# Designing a minibinder against a PemK/MazF family toxin

Our target is a type II toxin-antitoxin system PemK/MazF family toxin from Campylobacter helveticus. The site combines a helix bearing both nonpolar and charged side chains with a neighbouring loop and strand.

Target sequence: MSLNYNAIKQGDIWSIDFEPQVGEEITKVRPAVVIDIDDVGFRGVRMIVPITSWQKEFARYEWLLKLDDYKALGLNNLSCVNCHQVKSFSIQRFRKKIGELDFETLMQIHEKIVCMFHYDYSLIYEKL

Starting minibinder, 63 residues: MKRRPLTPEERRNLPDYLQILADYYNEAIEQHRQEGASDEEVERKRQKMLNMLQQIHDYVANR

Co-folded model of the target and the binder:
């Protein structure tokens, strides 16, 4: 079954095959957010950030964005976006659309990525 | 230890960072041109890119 590549839109959450393993029987399919602009980037790839399950220890990590409204997003448990694990993946890895983020949450992801390159986390932690 | 809001100086440096992203997308747009995209389509893609980068900038600058 061929995937309709025009169906992948910025802000979508898709289940994505992160690593087809040679010699392994289990595929690792995980949710991720599509963050790049539609129709502008390199052909055949999209930029994504992965979603993982929330742990209470994660509250201290500034690069993780908690998704409190996870059920409305089509997720099975309380989750977060790992904004520092940006990947450029082939659209052939995409499996199924799960949901979509609102614009505000998408902008929060972009803010965390932008600040990663302009933000010296050590200076902030030193001055308390 | 607590994260603090960006200072005004830190916010002013965002345009340089967004220029790096613009350079990335300009390379992708050039590839589309070499694969047959018209001048009009190239310009449309550039405007989409610039609009999104401006939205990110405005969001970060206005927090």
């Amino acid at each position: 079954m061929s995937l309709n590549y025009n169906a992948i839109k910025q802000g979508d959450i898709w289940s994505i095959d992160f690593e087809p393993q040679v010699g392994e029987e289990i595929t690792k399919v995980r949710p991720a957010v599509v963050i790049d602009i539609d129709d502008v980037g390199f052909r055949g790839v999209r930029m994504i950030v992965p979603i993982t399950s929330w742990q209470k220890e994660f509250a201290r990590y500034e690069w993780l964005l908690k998704l409190d409204d996870y059920k409305a997003l089509g997720l099975n448990n309380l989750s977060c976006v790992n904004c520092h694990q940006v990947k450029s993946f082939s659209i052939q890895r995409f499996r199924k659309k799960i949901g979509e983020l609102d614009f505000e949450t998408l902008m929060q992801i972009h803010e965390k990525i932008v600040c990663m390159f302009h933000y010296d986390y050590s200076l902030i932690y030193e001055k308390l | 230890m607590k994260r603090r809001p960006l200072t005004p100086e830190e916010r002013r440096n965002l345009p340089d960072y967004l220029q790096i992203l613009a350079d990335y997308y300009n390379e992708a747009i050039e590839q589309h041109r070499q694969e047959g995209a018209s001048d009009e389509e190239v310009e449309r893609k550039r405007q989409k890119m610039l609009n999104m980068l401006q939205q990110i900038h405005d969001y970060v600058a206005n927090r």

The binder's first helix reaches from target V114, F117 and H118 to the target loop around V40 and F42. Its second helix runs from that loop to target M107 and E111. All structures and binding outcomes here are computed, and none has been measured.

Each mutant is built on and compared with the reference, meaning the best design so far.

## 1. L14T

Problem: Is the L14T mutant a weaker or stronger partner for the target?

Solution: Stronger, the prediction says. In the first helix, leucine rests against target V114, whereas threonine finds no lasting contact. Elsewhere, binder Y25 gains a hydrogen bond to the backbone of target I37. That may help, but the local contacts do not explain the gain. L14T enters the reference.

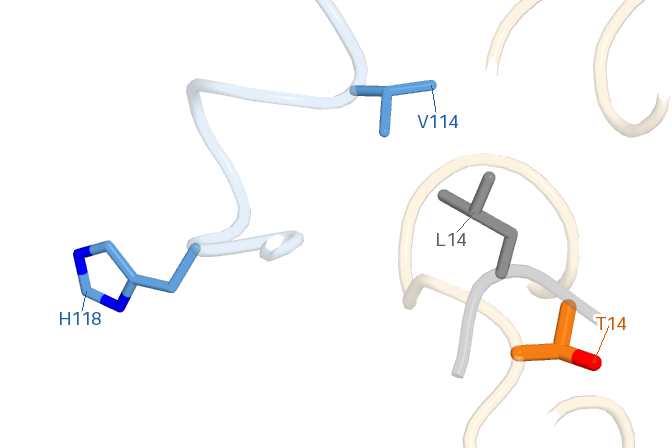
L14T beside target V114 and H118, with the old side chain gray, the new one orange and target residues blue. Here and below, any dashes link polar atoms that lie close in one sampled model; only those that persist from model to model count as bonds in the text.

## 2. R63I

Problem: Is R63I a gain-of-affinity replacement?

Solution: No, predicted affinity falls sharply. The binder's terminal arginine forms salt bridges with target E104 and E111. Isoleucine cannot pair with these acids, which may be why the mutant has no reliable placement on the target. We keep arginine.

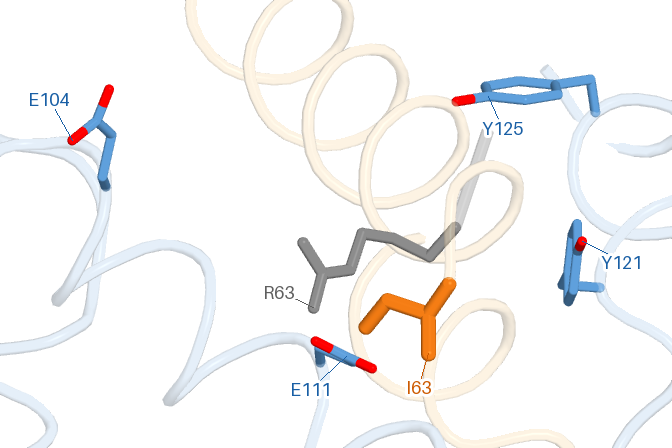
R63I with target E104, E111, Y121 and Y125.

## 3. E27N

Problem: What is the expected binding outcome of E27N?

Solution: Probably unchanged binding. Glutamate in the first helix lies against target F42, and the shorter asparagine only grazes it. This contact seems to contribute little, and the reference stands.

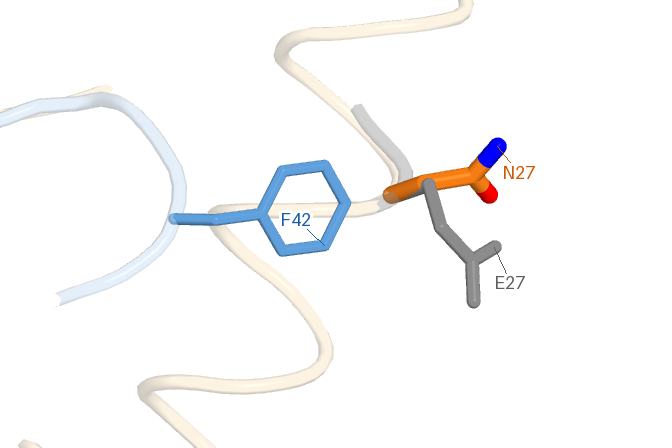
E27N beside target F42.

## 4. E10D/I20K/E27D/E35A

Problem: Is E10D/I20K/E27D/E35A likely to hurt the interaction?

Solution: Yes, it is predicted to hurt badly, leaving no dependable pose. In the reference's first helix, E10 brushes target I124, I20 meets target F117, E27 meets target F42, and E35 pairs with target R43. Placing a charge beside an aromatic ring and removing a salt bridge are both plausible costs, though we cannot separate them. Nothing carries forward.

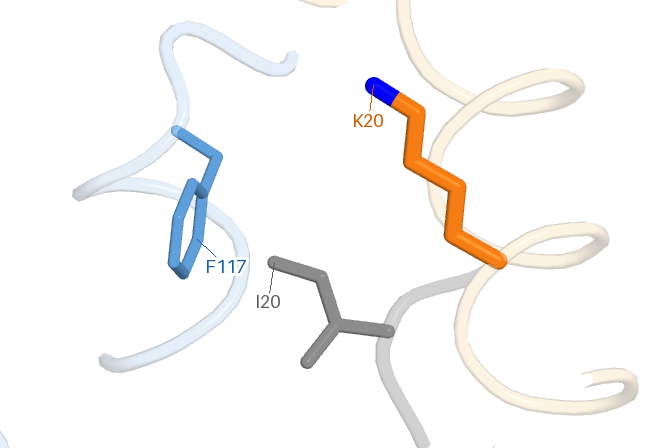
I20K near target F117, with the mutant laid onto the earlier design's pose.

## 5. E27Q/H32Q/M52R/Y59F

Problem: Were the binder to carry E27Q/H32Q/M52R/Y59F, how would it fare?

Solution: Far worse than the reference, by prediction, with no convincing pose. Beforehand, binder E27 touches target F42, H32 hydrogen-bonds to target R43 and the loop backbone, and Y59 hydrogen-bonds to target E104. Binder M52 nestles among target Q10, I37, M107 and H110. Arginine may suit that partly nonpolar pocket poorly, but any of these replacements could contribute. The reference stays.

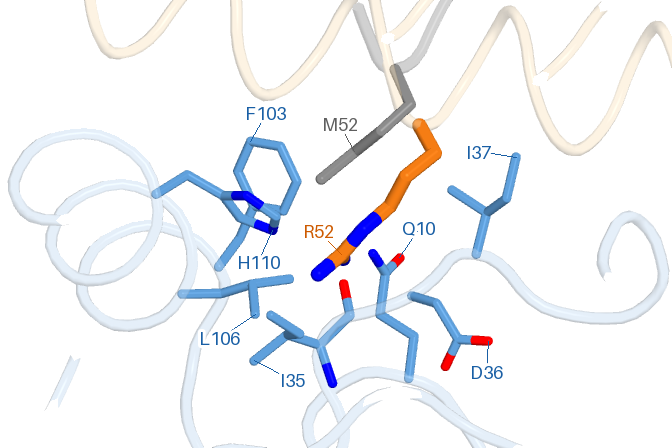
M52R near target Q10, I37, L106 and H110, with the mutant overlaid on the earlier pose.

## 6. K2W/Y25I/Q31H/I56V

Problem: Does K2W/Y25I/Q31H/I56V make a weaker or stronger partner?

Solution: Much weaker, as modelled, and its placement is uncertain. Binder K2 has no stable contact to lose, but Q31 touches target F42, and I56 meets target M107 and H110. Binder Y25 lies along the target loop and hydrogen-bonds to its backbone at I37. Shrinking the side chains at 25 and 56 could loosen both helices' hold. We keep none of these replacements.

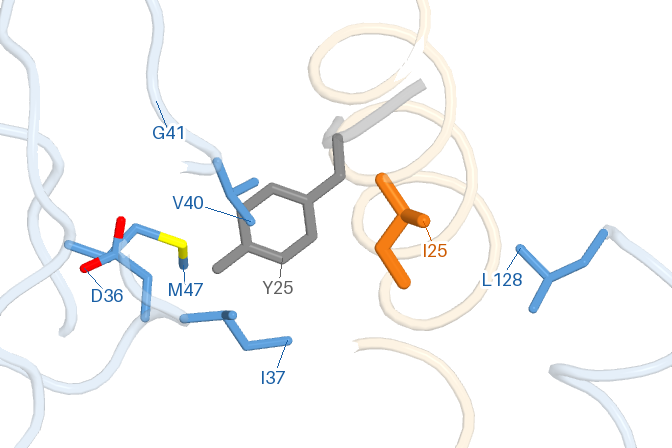
Y25I with target D36, I37, V40, G41 and M47.

## 7. I20L

Problem: Is I20L a gain-of-affinity replacement?

Solution: Yes, predicted affinity improves. Both side chains contact target F117 from the first helix, and binder Y25 now also touches target D36. Leucine is similarly nonpolar but branches farther from the backbone, which may suit the helix or the neighbouring ring better. I20L joins the reference.

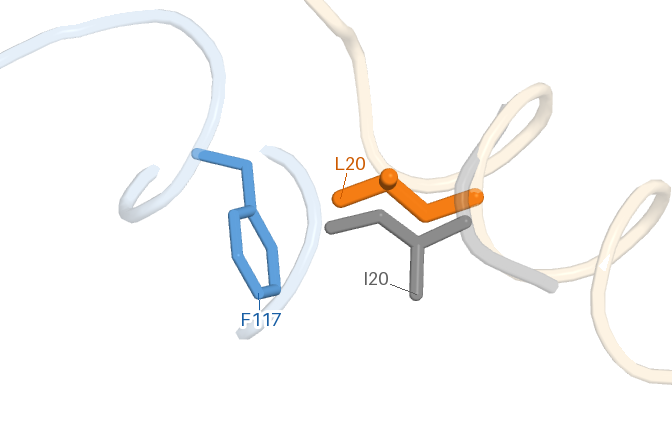
I20L beside target F117.

## 8. R3L/L20A/L21Y/R44Y

Problem: What binding outcome should we expect from R3L/L20A/L21Y/R44Y?

Solution: We expect greatly diminished binding. Binder position 3 lets go of target Y119, position 20 loses target F117, and position 44 loses its salt bridge to target D39. Where L21 rests on target M47, tyrosine merely skims target I35 and H110. Binder Y17 also parts from target H110, and Y25 from target D36. The damage appears widely spread, and the reference is unchanged.

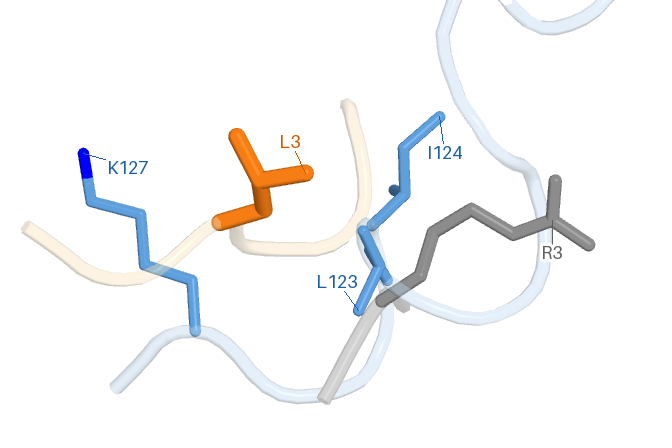
R3L near target L123, I124 and K127, with the old binder laid onto the new pose.

## 9. R12Q/T14L/N51D/Y59F

Problem: Could you tell me whether R12Q/T14L/N51D/Y59F is likely to hurt the interaction?

Solution: No, it is predicted to help greatly. Binder positions 12 and 51 have no persistent target contact before or after. Restored L14 regains target V114, while F59 keeps target M107, Q108 and E111 but gives up the hydrogen bond to target E104.

The pose shifts: binder R3 and R4 form salt bridges with target E111 and E62 respectively, L6 settles against target E111, and Q31 leaves target F42. The new contacts may explain the gain, but no single replacement earns the credit. This mutant becomes the reference, so the earlier advantage of T14 may depend on context.

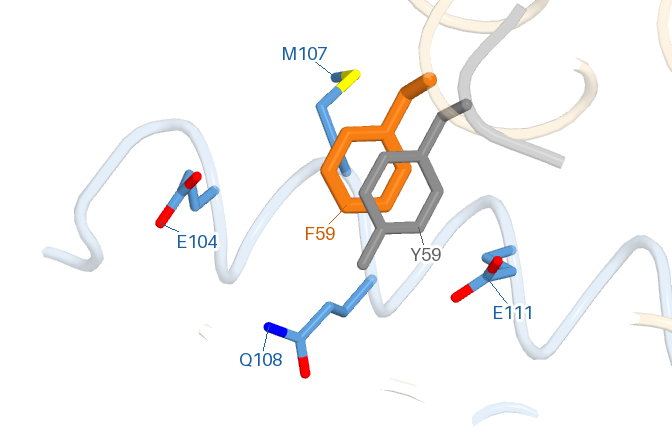
Y59F with target E104, M107, Q108 and E111.

## 10. Y25L

Problem: Were the binder to carry Y25L, how would it compare with the reference?

Solution: Far worse, according to the prediction, with no trustworthy pose. Tyrosine covers target D36, I37 and V40 and hydrogen-bonds to the I37 backbone. Leucine has neither its reach nor its hydroxyl, so being nonpolar is apparently not enough here. Y25 stays.

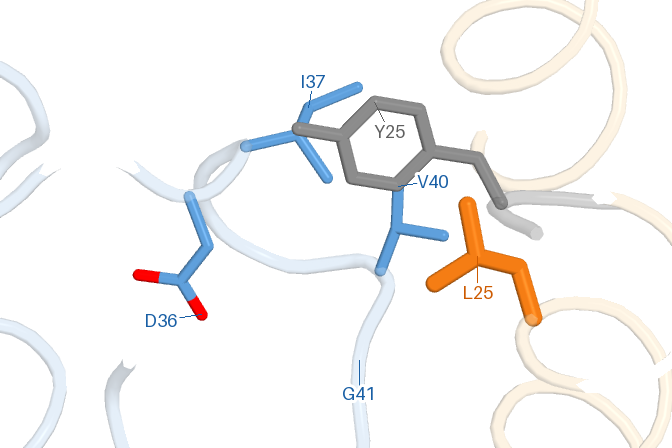
Y25L with target D36, I37, V40 and G41.

## 11. F59Y

Problem: Is the F59Y mutant a weaker or stronger partner?

Solution: Apparently neither, as computed. Tyrosine keeps the second helix's contacts with target M107, Q108 and E111 and adds target E104, while binder Q31 regains target F42. The hydroxyl seems dispensable, suggesting that Y59F alone does not account for mutant 9. We retain F59.

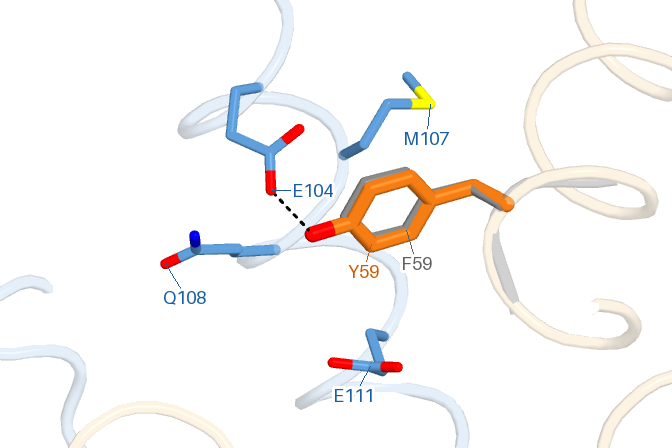
F59Y with target E104, M107, Q108 and E111.

## 12. D16E

Problem: Is D16E a gain-of-affinity replacement?

Solution: No, predicted affinity is about the same. From the first helix, either acid touches target F117 and hydrogen-bonds to target H118. Other changes may offset one another: binder Q31 and H32 gain contacts with the target loop, but E10 nears the like-charged target E62, and L6 leaves target E111. D16 remains.

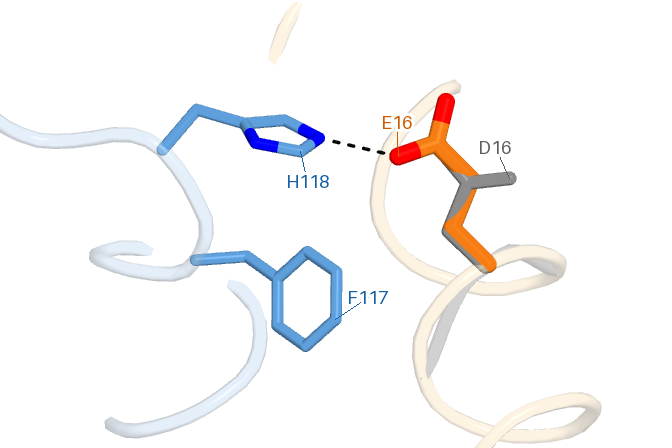
D16E beside target F117 and H118.

## 13. F59D

Problem: What is the expected binding outcome of F59D?

Solution: Severely diminished binding is predicted, and no credible pose emerges. Aspartate removes the ring that covers target M107, Q108 and E111, and would bring negative charge near target E104 and E111. Since both phenylalanine and tyrosine serve here, lost packing and repulsion are likely causes. We keep F59.

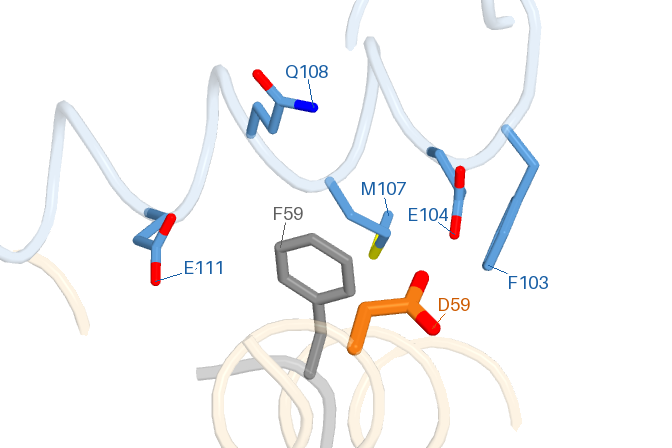
F59D near target E104, M107, Q108 and E111, with the mutant superimposed on the earlier pose.

## 14. Q55L

Problem: Would you say Q55L is likely to hurt the interaction?

Solution: No, the modelled interaction stays much the same. Either side chain reaches target F103 from the second helix, although with leucine, binder M52 loses touch with target M107. A greasier residue brings no evident net benefit, so Q55 stays.

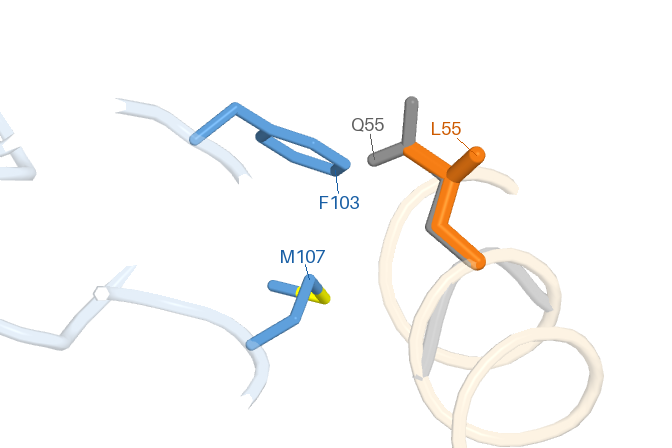
Q55L with target F103 and M107.

## 15. I29L

Problem: If the binder carried I29L, how would it fare?

Solution: Likely on par with the reference, by prediction. Both isomers meet target V40 from the first helix. Binder Y25, Q31 and H32 gain contacts along the target loop, while K45 loses target V40. Either shape seems acceptable, and we keep I29.

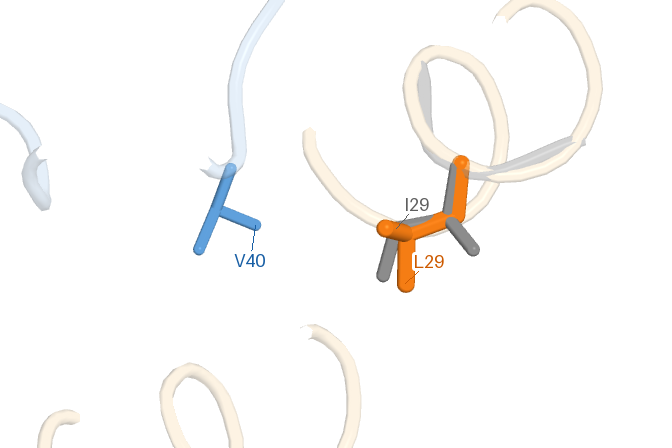
I29L beside target V40.

## 16. M1G/R3K/Y17S/I29V

Problem: Is M1G/R3K/Y17S/I29V a weaker or stronger partner?

Solution: Far weaker, the prediction suggests, with no well-defined pose. In the reference, M1 touches target E104, R3 pairs with target E111, and I29 meets target V40. Binder Y17 spans target I113, V114 and F117 and hydrogen-bonds to target H110. Serine cannot fill that space, making Y17S a reasonable suspect, though it is not tested alone. The reference holds.

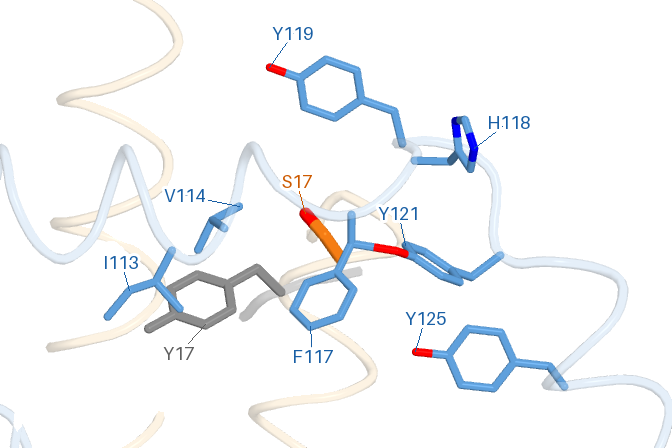
Y17S with target I113, V114, F117 and H118.

## What this target wants

The best design overall is mutant 9. It differs from the start by R12Q/I20L/N51D/Y59F, has a confidently modelled interface, and is predicted to bind far better.

Final sequence: MKRRPLTPEERQNLPDYLQLLADYYNEAIEQHRQEGASDEEVERKRQKMLDMLQQIHDFVANR

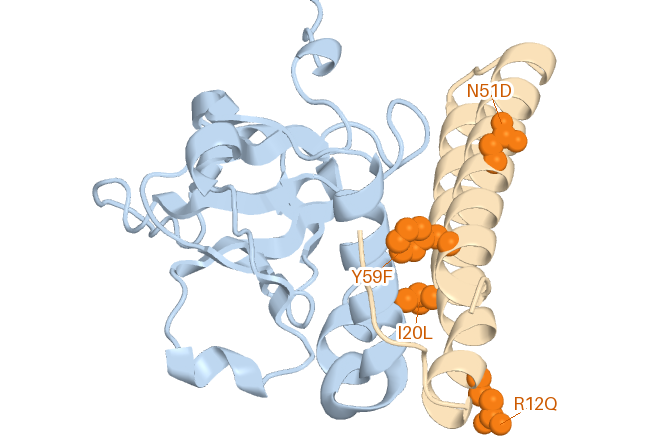
The final complex, with the target pale blue, the binder pale orange and side chains that differ from the start as orange spheres.

The predictions favor tyrosine at binder position 25 against the target loop, leucine at 20 against target F117, and an aromatic ring at 59 over target M107. Single replacements support each choice. They also favor keeping R63, although it is tested only before the pose shifts and makes no steady contact in the final complex.

Contacts and combined replacements suggest, less firmly, keeping binder Y17 on the target helix, nonpolar L21, M52 and I56, and hydrogen-bonding H32. Around these, the modelled interface pairs opposite charges: binder R3, R4, E35 and K45 with target E111, E62, R43 and D39 respectively.

Binder positions 16, 27, 29 and 55 tolerate the single replacements tried. The predictions argue against trading the aromatic anchors for smaller side chains, putting charge into nonpolar contacts, or placing an acid at position 59 beside the target's glutamates.